# Fitting a nanobody to a phage tail fiber

A phenylalanine on a short helix marks this site on a phage tail fiber from Enterobacteriaceae. Around its ring lie a leucine, a lysine and a valine, and a nanobody (VHH) sits against them. All structures and binding outcomes here come from computation, not measurement.

Target: MMHLKNIVAGNPKTPDQYQLTKKFGVVWLYDEDGKNWYEEQKNFAADTLKVAYDKSNIIVAINKDASKINPEGRSVVELPDITANRRADVSGRWMYYGEREQIIRRFIHRKNCASK

Starting nanobody: QVQLQESGGGLVQAGGSLRLSCAASGTDISDYTMGWYRQAPGKERELVAGILRKGGKFYADSVKSRFTISRDNAKNTVYLQMNSLKPEDTAVYYCAAFRGSTDTDDYWGQGTQVTVSS

In silico complex, binder last:
Amino acid sequence: MMHLKNIVAGNPKTPDQYQLTKKFGVVWLYDEDGKNWYEEQKNFAADTLKVAYDKSNIIVAINKDASKINPEGRSVVELPDITANRRADVSGRWMYYGEREQIIRRFIHRKNCASK
Amino acid sequence: QVQLQESGGGLVQAGGSLRLSCAASGTDISDYTMGWYRQAPGKERELVAGILRKGGKFYADSVKSRFTISRDNAKNTVYLQMNSLKPEDTAVYYCAAFRGSTDTDDYWGQGTQVTVSS
């Protein structure tokens, strides 16, 4: 399963990419290993969930089409399209737990839920 | 000689769908970044969606959740599936083909009108 971590904007690296920035305004996006977001899109399976999470591990986007996700400042992980993963949403209540490669519900102890 | 022919435009009610096609001749579209642009009266032409030679897709923010670009290399054709159409999507839609080199011209289609009524 694909996992692109800590995606950030970077400069175009080829003349072709430079022309696309000039003509289309493409923002070139790279993960922490230097993998290009647009080149890696083809490596996602069609019927998996693509899950974007922020630096606090909060899920901020879920889509089966990776090209519909805004990855900048985020990480994107590919997960099986199963009930355990489909239950997540972008309410801020769901996190990606990288040590077990799982989606988990946040336990929120604020205000009235859990002063403990 | 590269030619791009758009089709699939028309009149549709808000909330409806259209699929635009752009048939290319005179070249293999796999050598090009293909794009859809639109121009509404009194506005500048704007990018709607693009598909890179290597397959990466990008969209204008205003259409990202509703439109899908695709290509069919066997038919030498690029598509724009437009769902949940809104009156502000009304424009002439243009197909365009670009290379990343400096030795070729950019190619544009004639445009197809999309009109979304409320």

Numbering is sequential along each chain, not an antibody scheme. That phenylalanine, target Phe24, meets the nanobody's Thr33, Tyr37, Leu47, Phe58 and Phe98. Each mutant is built on and compared with the working design, the best so far.

## Mutant 1

Leu52Arg/Phe58Tyr gives a large predicted loss. In the starting design, these CDR2 residues cover target Leu20 and Tyr38, and Phe24 and Val26, respectively. The mutant has no reliable pose, but a charge and a hydroxyl may suit this greasy surface poorly.

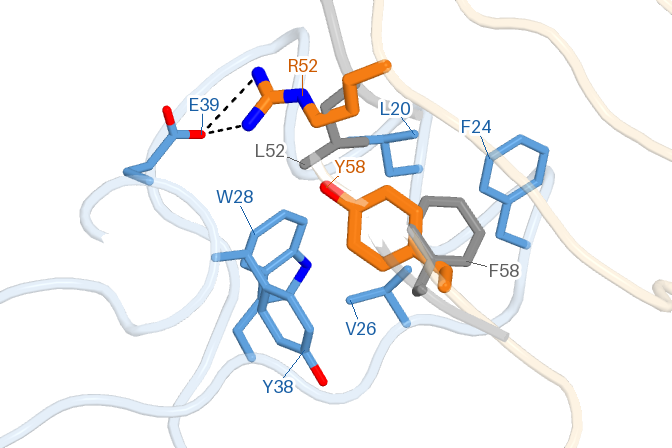
Leu52Arg/Phe58Tyr near target Leu20, Phe24, Val26 and Tyr38, with old side chains gray, new ones orange and target residues blue. The close-ups each come from a single predicted structure, whose polar contacts are dashed; the text goes by what most predictions agree on, which may be fewer bonds.

## Mutant 2

With Gly56Ser/Tyr59Glu, computed binding falls sharply. In CDR2, Gly56 grazes target Tyr38 and Gln41, while Tyr59 lies against target Ser67 and Lys68. No convincing complex emerges, and either the added side chain or the missing ring could be responsible.

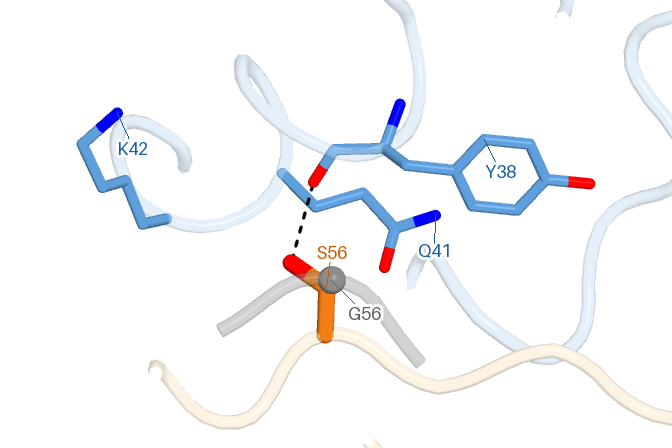
Gly56Ser beside target Tyr38, Gln41 and Lys42.

## Mutant 3

Arg53Lys/Gly56Asn ranks lower. Lys53 fails to keep the arginine's salt bridge to target Asp16. Asn56 hydrogen-bonds to the backbone of target Tyr38, and Phe58 reaches that residue, but Leu52 leaves it. Lys57 and Lys64 also lose their backbone hydrogen bonds to target Gln41 and Lys68.

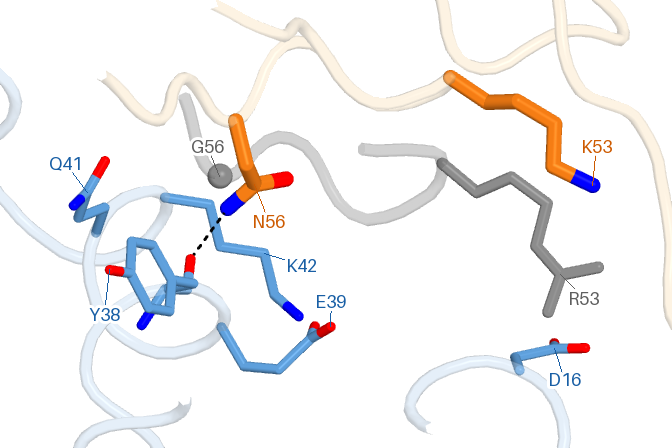
Arg53Lys/Gly56Asn with target Asp16, Tyr38 and Gln41.

## Mutant 4

Gly56Tyr/Thr102Ser is a much poorer predicted binder. Position 102 in CDR3 makes no lasting contact either way. Tyr56 rests on target Tyr38, but Leu52 again loses that residue and Lys57 its bond to target Gln41, suggesting that a side chain at 56 displaces its neighbors.

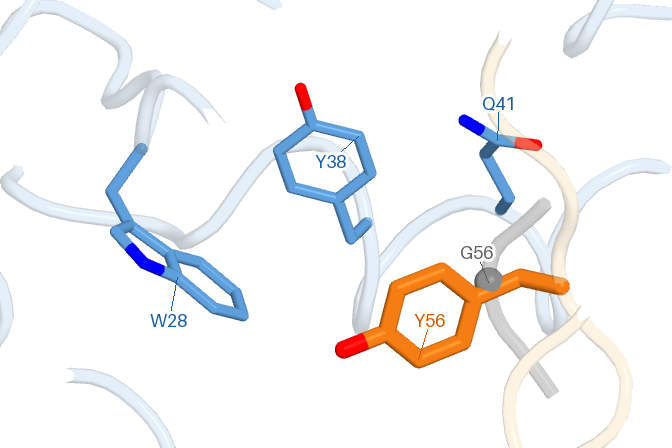
Gly56Tyr near target Trp28, Tyr38 and Gln41.

## Mutant 5

Computed binding goes down with Gly56Ile/Gly100Thr. Ile56 meets target Tyr38, and the same Leu52 and Lys57 contacts disappear. In CDR3, Thr100 settles against target Asp16 and Leu20, where glycine only skimmed Asp16 and Gln19, but Arg53 loses its salt bridge.

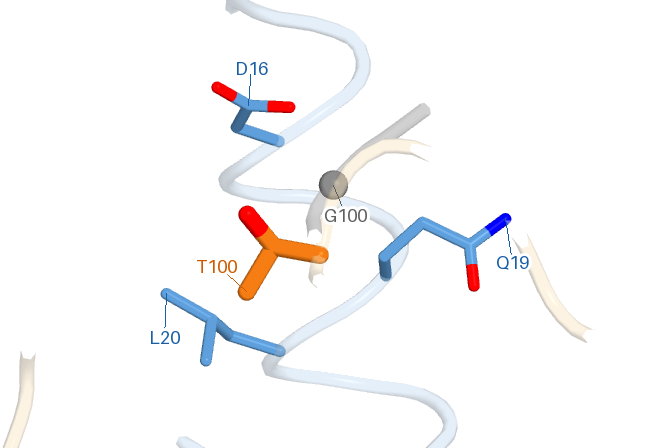
Gly100Thr with target Asp16, Gln19 and Leu20.

## Mutant 6

Gly56Leu/Asp106Glu ranks far lower, with no trustworthy pose. Glutamate keeps the charge that pairs CDR3's Asp106 with target Lys23, though at greater length. Given the earlier mutants, crowding at 56 is the likelier cause.

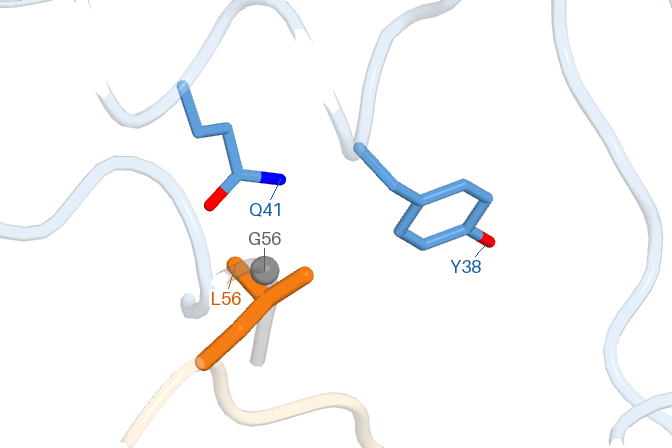
Gly56Leu beside target Tyr38 and Gln41.

## Mutant 7

Phe98Tyr/Gly100Tyr brings a predicted gain and becomes the working design. Tyr98 keeps the phenylalanine's contacts with target Lys23 and Phe24 and adds Gln19 and Leu20. Tyr100 lays a ring over target Pro15, Asp16 and Gln19, which glycine left largely bare. Broader coverage of the helix probably helps, though neither mutation is tested alone.

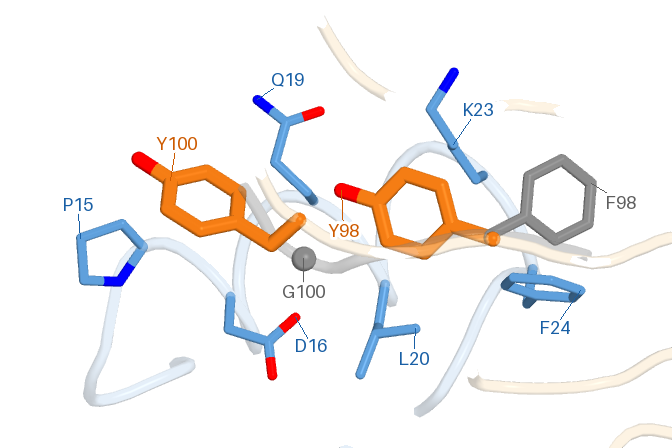
Phe98Tyr/Gly100Tyr along target Pro15, Asp16, Gln19, Leu20, Lys23 and Phe24.

## Mutant 8

Tyr100Phe/Thr104Asn ranks higher, and both mutations are kept. Phe100 covers the same three target residues without the hydroxyl. In CDR3, Thr104 brushed target Lys23, whereas Asn104 has no consistent partner. These contacts do not explain the gain.

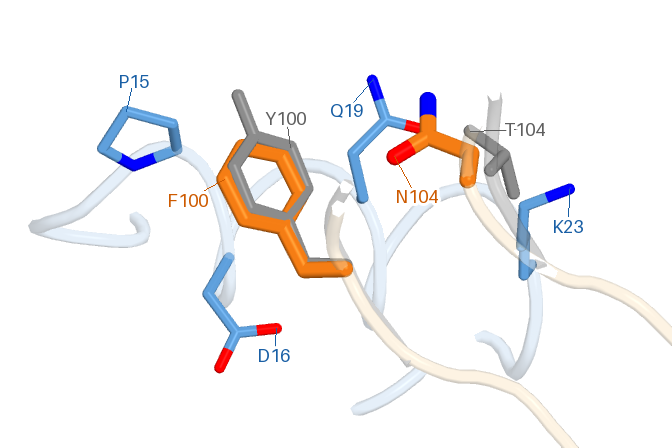
Tyr100Phe/Thr104Asn with target Pro15, Asp16, Gln19 and Lys23.

## Mutant 9

Computed binding goes up with Leu52Met/Asp103Ser, the new working design. Met52 retains target Leu20 and Tyr38 and also reaches Val26 and Trp28, so a longer, flexible nonpolar chain seems to fill this patch better. CDR3 position 103 has no regular contact before or after, although removing its charge could contribute.

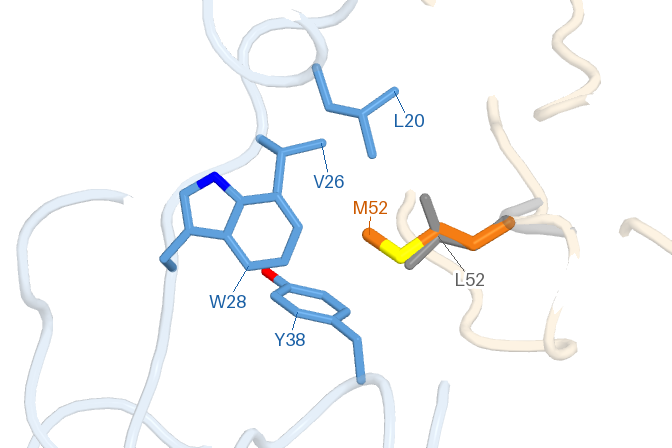
Leu52Met among target Leu20, Val26, Trp28 and Tyr38.

## Mutant 10

Tyr98Arg/Asp106Trp produces a large predicted loss. Arg98 hydrogen-bonds to target Gln19 and still touches Phe24, but gives up Leu20 and Lys23. Trp106 trades the salt bridge for packing against target Lys23 and Phe24. Framework Lys64 also loses a hydrogen bond to the backbone of target Ile69.

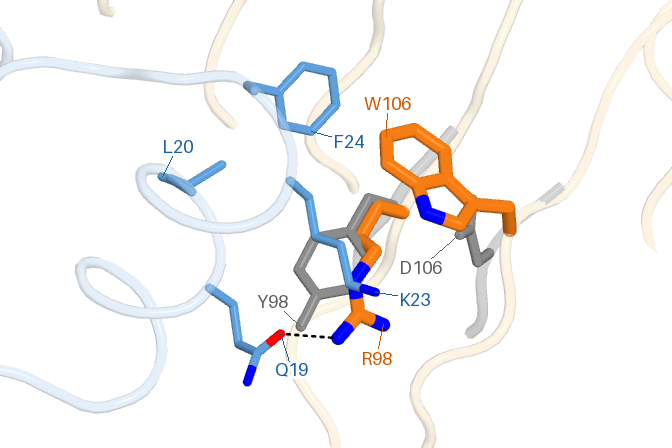
Tyr98Arg/Asp106Trp with target Gln19, Leu20, Lys23 and Phe24.

## Mutant 11

Tyr59Leu/Asn104Ile is a poorer predicted binder. Leu59 keeps target Ser67 but not Lys68, and framework Lys64 and Phe67 lose hydrogen bonds to target Ile69 and Lys68. Position 104 only grazes target Gln19 in both designs. Although Tyr98 gains a hydrogen bond to Gln19, the pattern suggests that the ring at 59 supports the framework contacts.

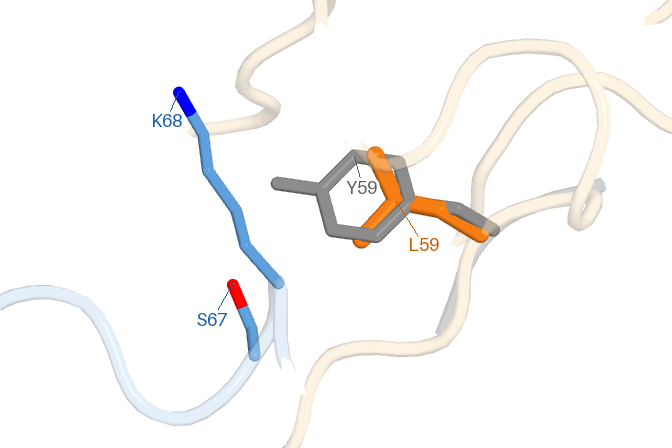
Tyr59Leu beside target Ser67 and Lys68.

## Mutant 12

Lys57Tyr/Phe100Tyr ranks far lower. In CDR2, Tyr57 preserves the lysine's backbone hydrogen bond to target Gln41 and its contact with Ser67. Tyr100 covers the same residues as phenylalanine. The unchanged contacts leave the drop unexplained.

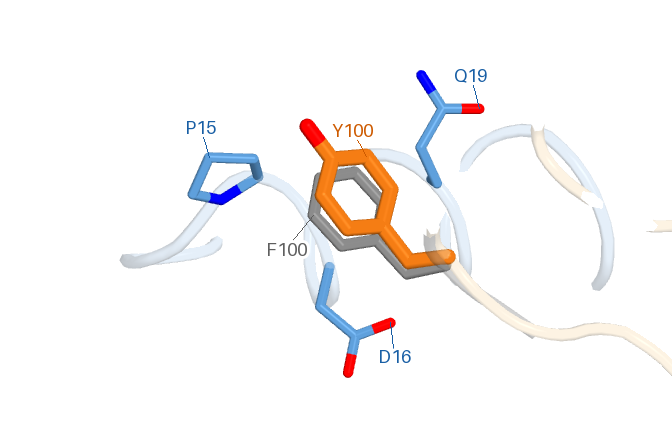
Phe100Tyr over target Pro15, Asp16 and Gln19.

## Mutant 13

Phe100Trp/Asn104Tyr gives a predicted loss. The larger indole finds nothing beyond target Pro15, Asp16 and Gln19, and Tyr104 gives up a faint touch on Gln19. Extra bulk adds no contacts, but why it ranks lower is unclear.

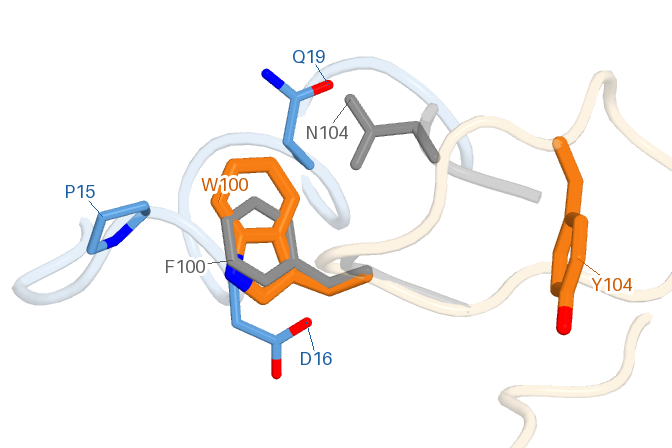
Phe100Trp/Asn104Tyr with target Pro15, Asp16 and Gln19.

## Mutant 14

Phe100Tyr/Asp106Met leaves computed binding about the same, so the working design stands. Tyr100 keeps the usual contacts, while Met106 replaces the salt bridge with packing on target Lys23 and Phe24. Asn104 now meets target Gln19 and forms a backbone hydrogen bond with Lys23, as Lys64 does with target Lys68. Since Tyr100 is tolerated here, Lys57Tyr becomes the main suspect in mutant 12.

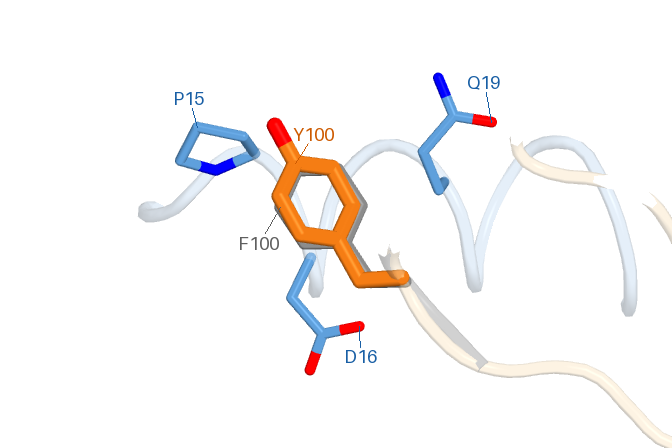
Phe100Tyr against target Pro15, Asp16 and Gln19.

## Mutant 15

Computed binding drops steeply with Gly55Leu/Asn104Leu. In CDR2, Gly55 skimmed target Gln41; Leu55 instead meets Trp28, Tyr38 and Glu39, and Gly56 gains a main-chain hydrogen bond with Tyr38. Leu104 has no steady partner. The added contacts do not account for a loss, though the loop may need glycine's flexibility.

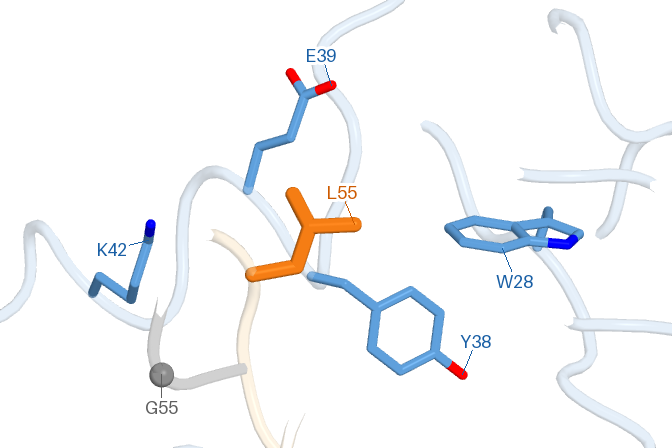
Gly55Leu near target Trp28, Tyr38 and Glu39, with the old binder laid onto the new pose.

## Mutant 16

Phe58Thr/Tyr59Lys is a far poorer predicted binder, without a dependable pose. It removes the rings that cover target Phe24 and Val26, and Ser67 and Lys68. The new lysine might also repel target Lys68.

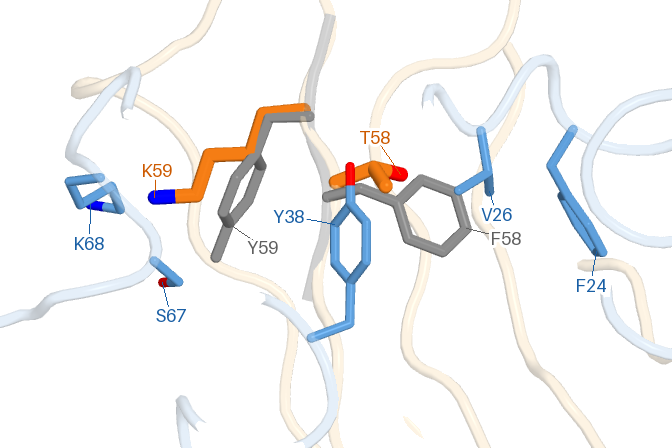
Phe58Thr/Tyr59Lys, laid onto the earlier design's pose, near target Phe24, Val26, Ser67 and Lys68.

## Mutant 17

Ser101Asp/Asp106Met ranks about level and is not carried forward. CDR3 position 101 stays clear of the target. Met106 again lies against target Lys23 and Phe24, and the backbone hydrogen bonds of Asn104 and Lys64 seen in mutant 14 recur. Together these apparently offset the missing salt bridge.

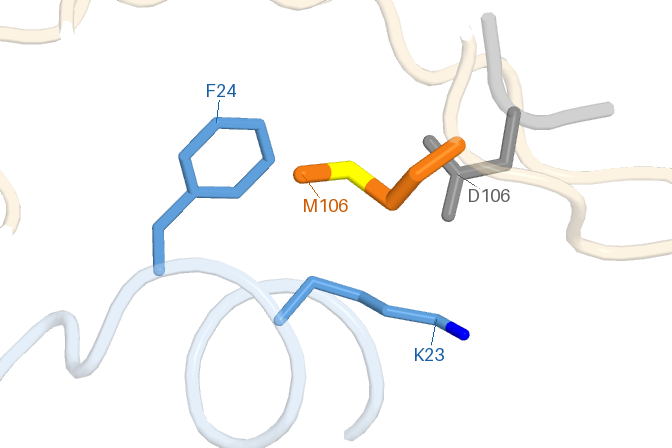
Asp106Met beside target Lys23 and Phe24.

## Mutant 18

Gly56Arg/Phe100Met brings a large predicted loss and no credible pose. It puts a long, charged chain where glycine skimmed target Tyr38 and Gln41, and removes the ring over target Pro15. Either could hurt, though every substitution at 56 has accompanied a loss.

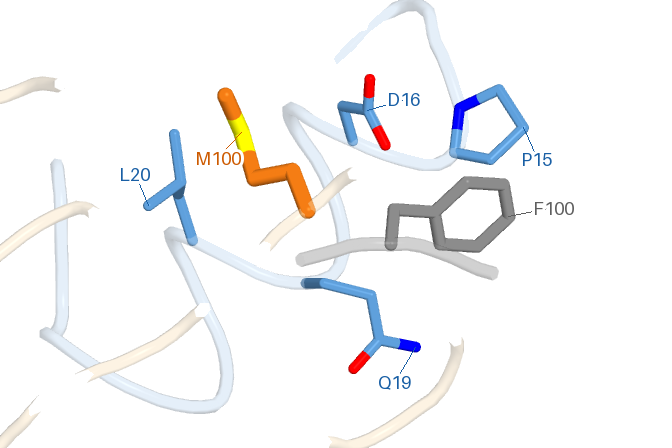
Phe100Met near target Pro15, Asp16, Gln19 and Leu20.

## Mutant 19

Lys57Tyr/Phe58Val ranks much lower. Tyr57 again keeps the contacts with target Gln41 and Ser67. Val58 touches target Tyr38 instead of Phe24 and Val26, and Met52 also loses Val26. The hydrophobic core looks thinner, but Lys57Tyr was already suspect, so both may contribute.

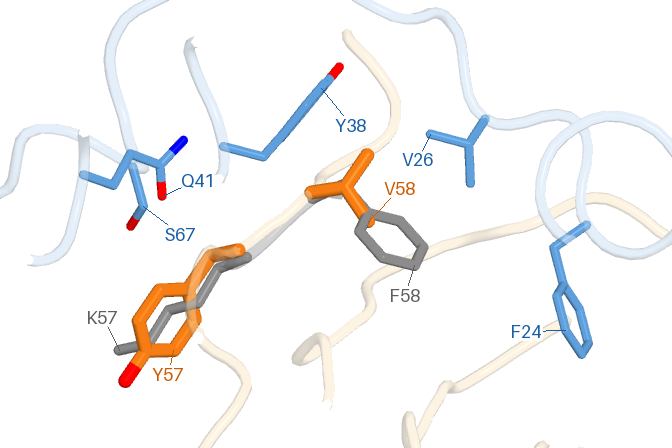
Lys57Tyr/Phe58Val with target Phe24, Val26, Tyr38, Gln41 and Ser67.

## What this target wants

The best design is mutant 9, which carries Leu52Met/Phe98Tyr/Gly100Phe/Asp103Ser/Thr104Asn relative to the start. It is a far better predicted binder, with a confidently modelled interface.

Final nanobody: QVQLQESGGGLVQAGGSLRLSCAASGTDISDYTMGWYRQAPGKERELVAGIMRKGGKFYADSVKSRFTISRDNAKNTVYLQMNSLKPEDTAVYYCAAYRFSTSNDDYWGQGTQVTVSS

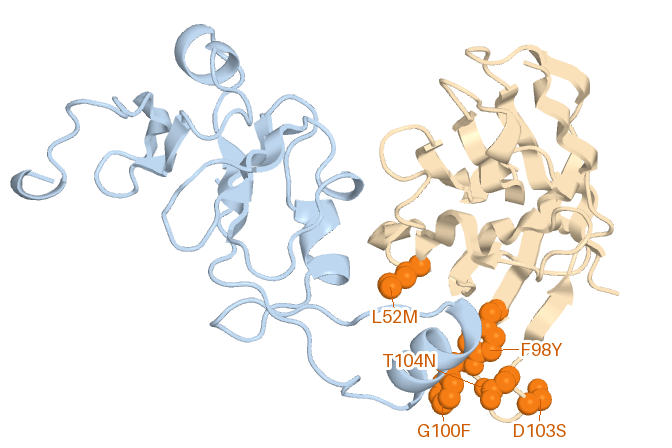
The final complex, with the target pale blue, the nanobody pale orange and side chains that differ from the start as orange spheres.

The predictions favor broad nonpolar coverage around target Phe24, supplied by the nanobody's Thr33, Tyr37, Leu47 and Phe58, with a flexible methionine at 52 reaching toward target Val26 and Trp28. In CDR3 they favor rings along the target helix: tyrosine at 98, and phenylalanine or perhaps tyrosine at 100. Position 106 can meet target Lys23 with either aspartate's charge or methionine's packing.

At the other edge, they favor keeping Lys57 by target Gln41, and Tyr59 with framework Lys64, Phe67 and Thr68 around target Lys68. Because mutations came in pairs, the cautions are inferences: avoid side chains at Gly55 and Gly56, arginine at 52 or 98, tyrosine at 57, and loss of the rings at 58 and 59.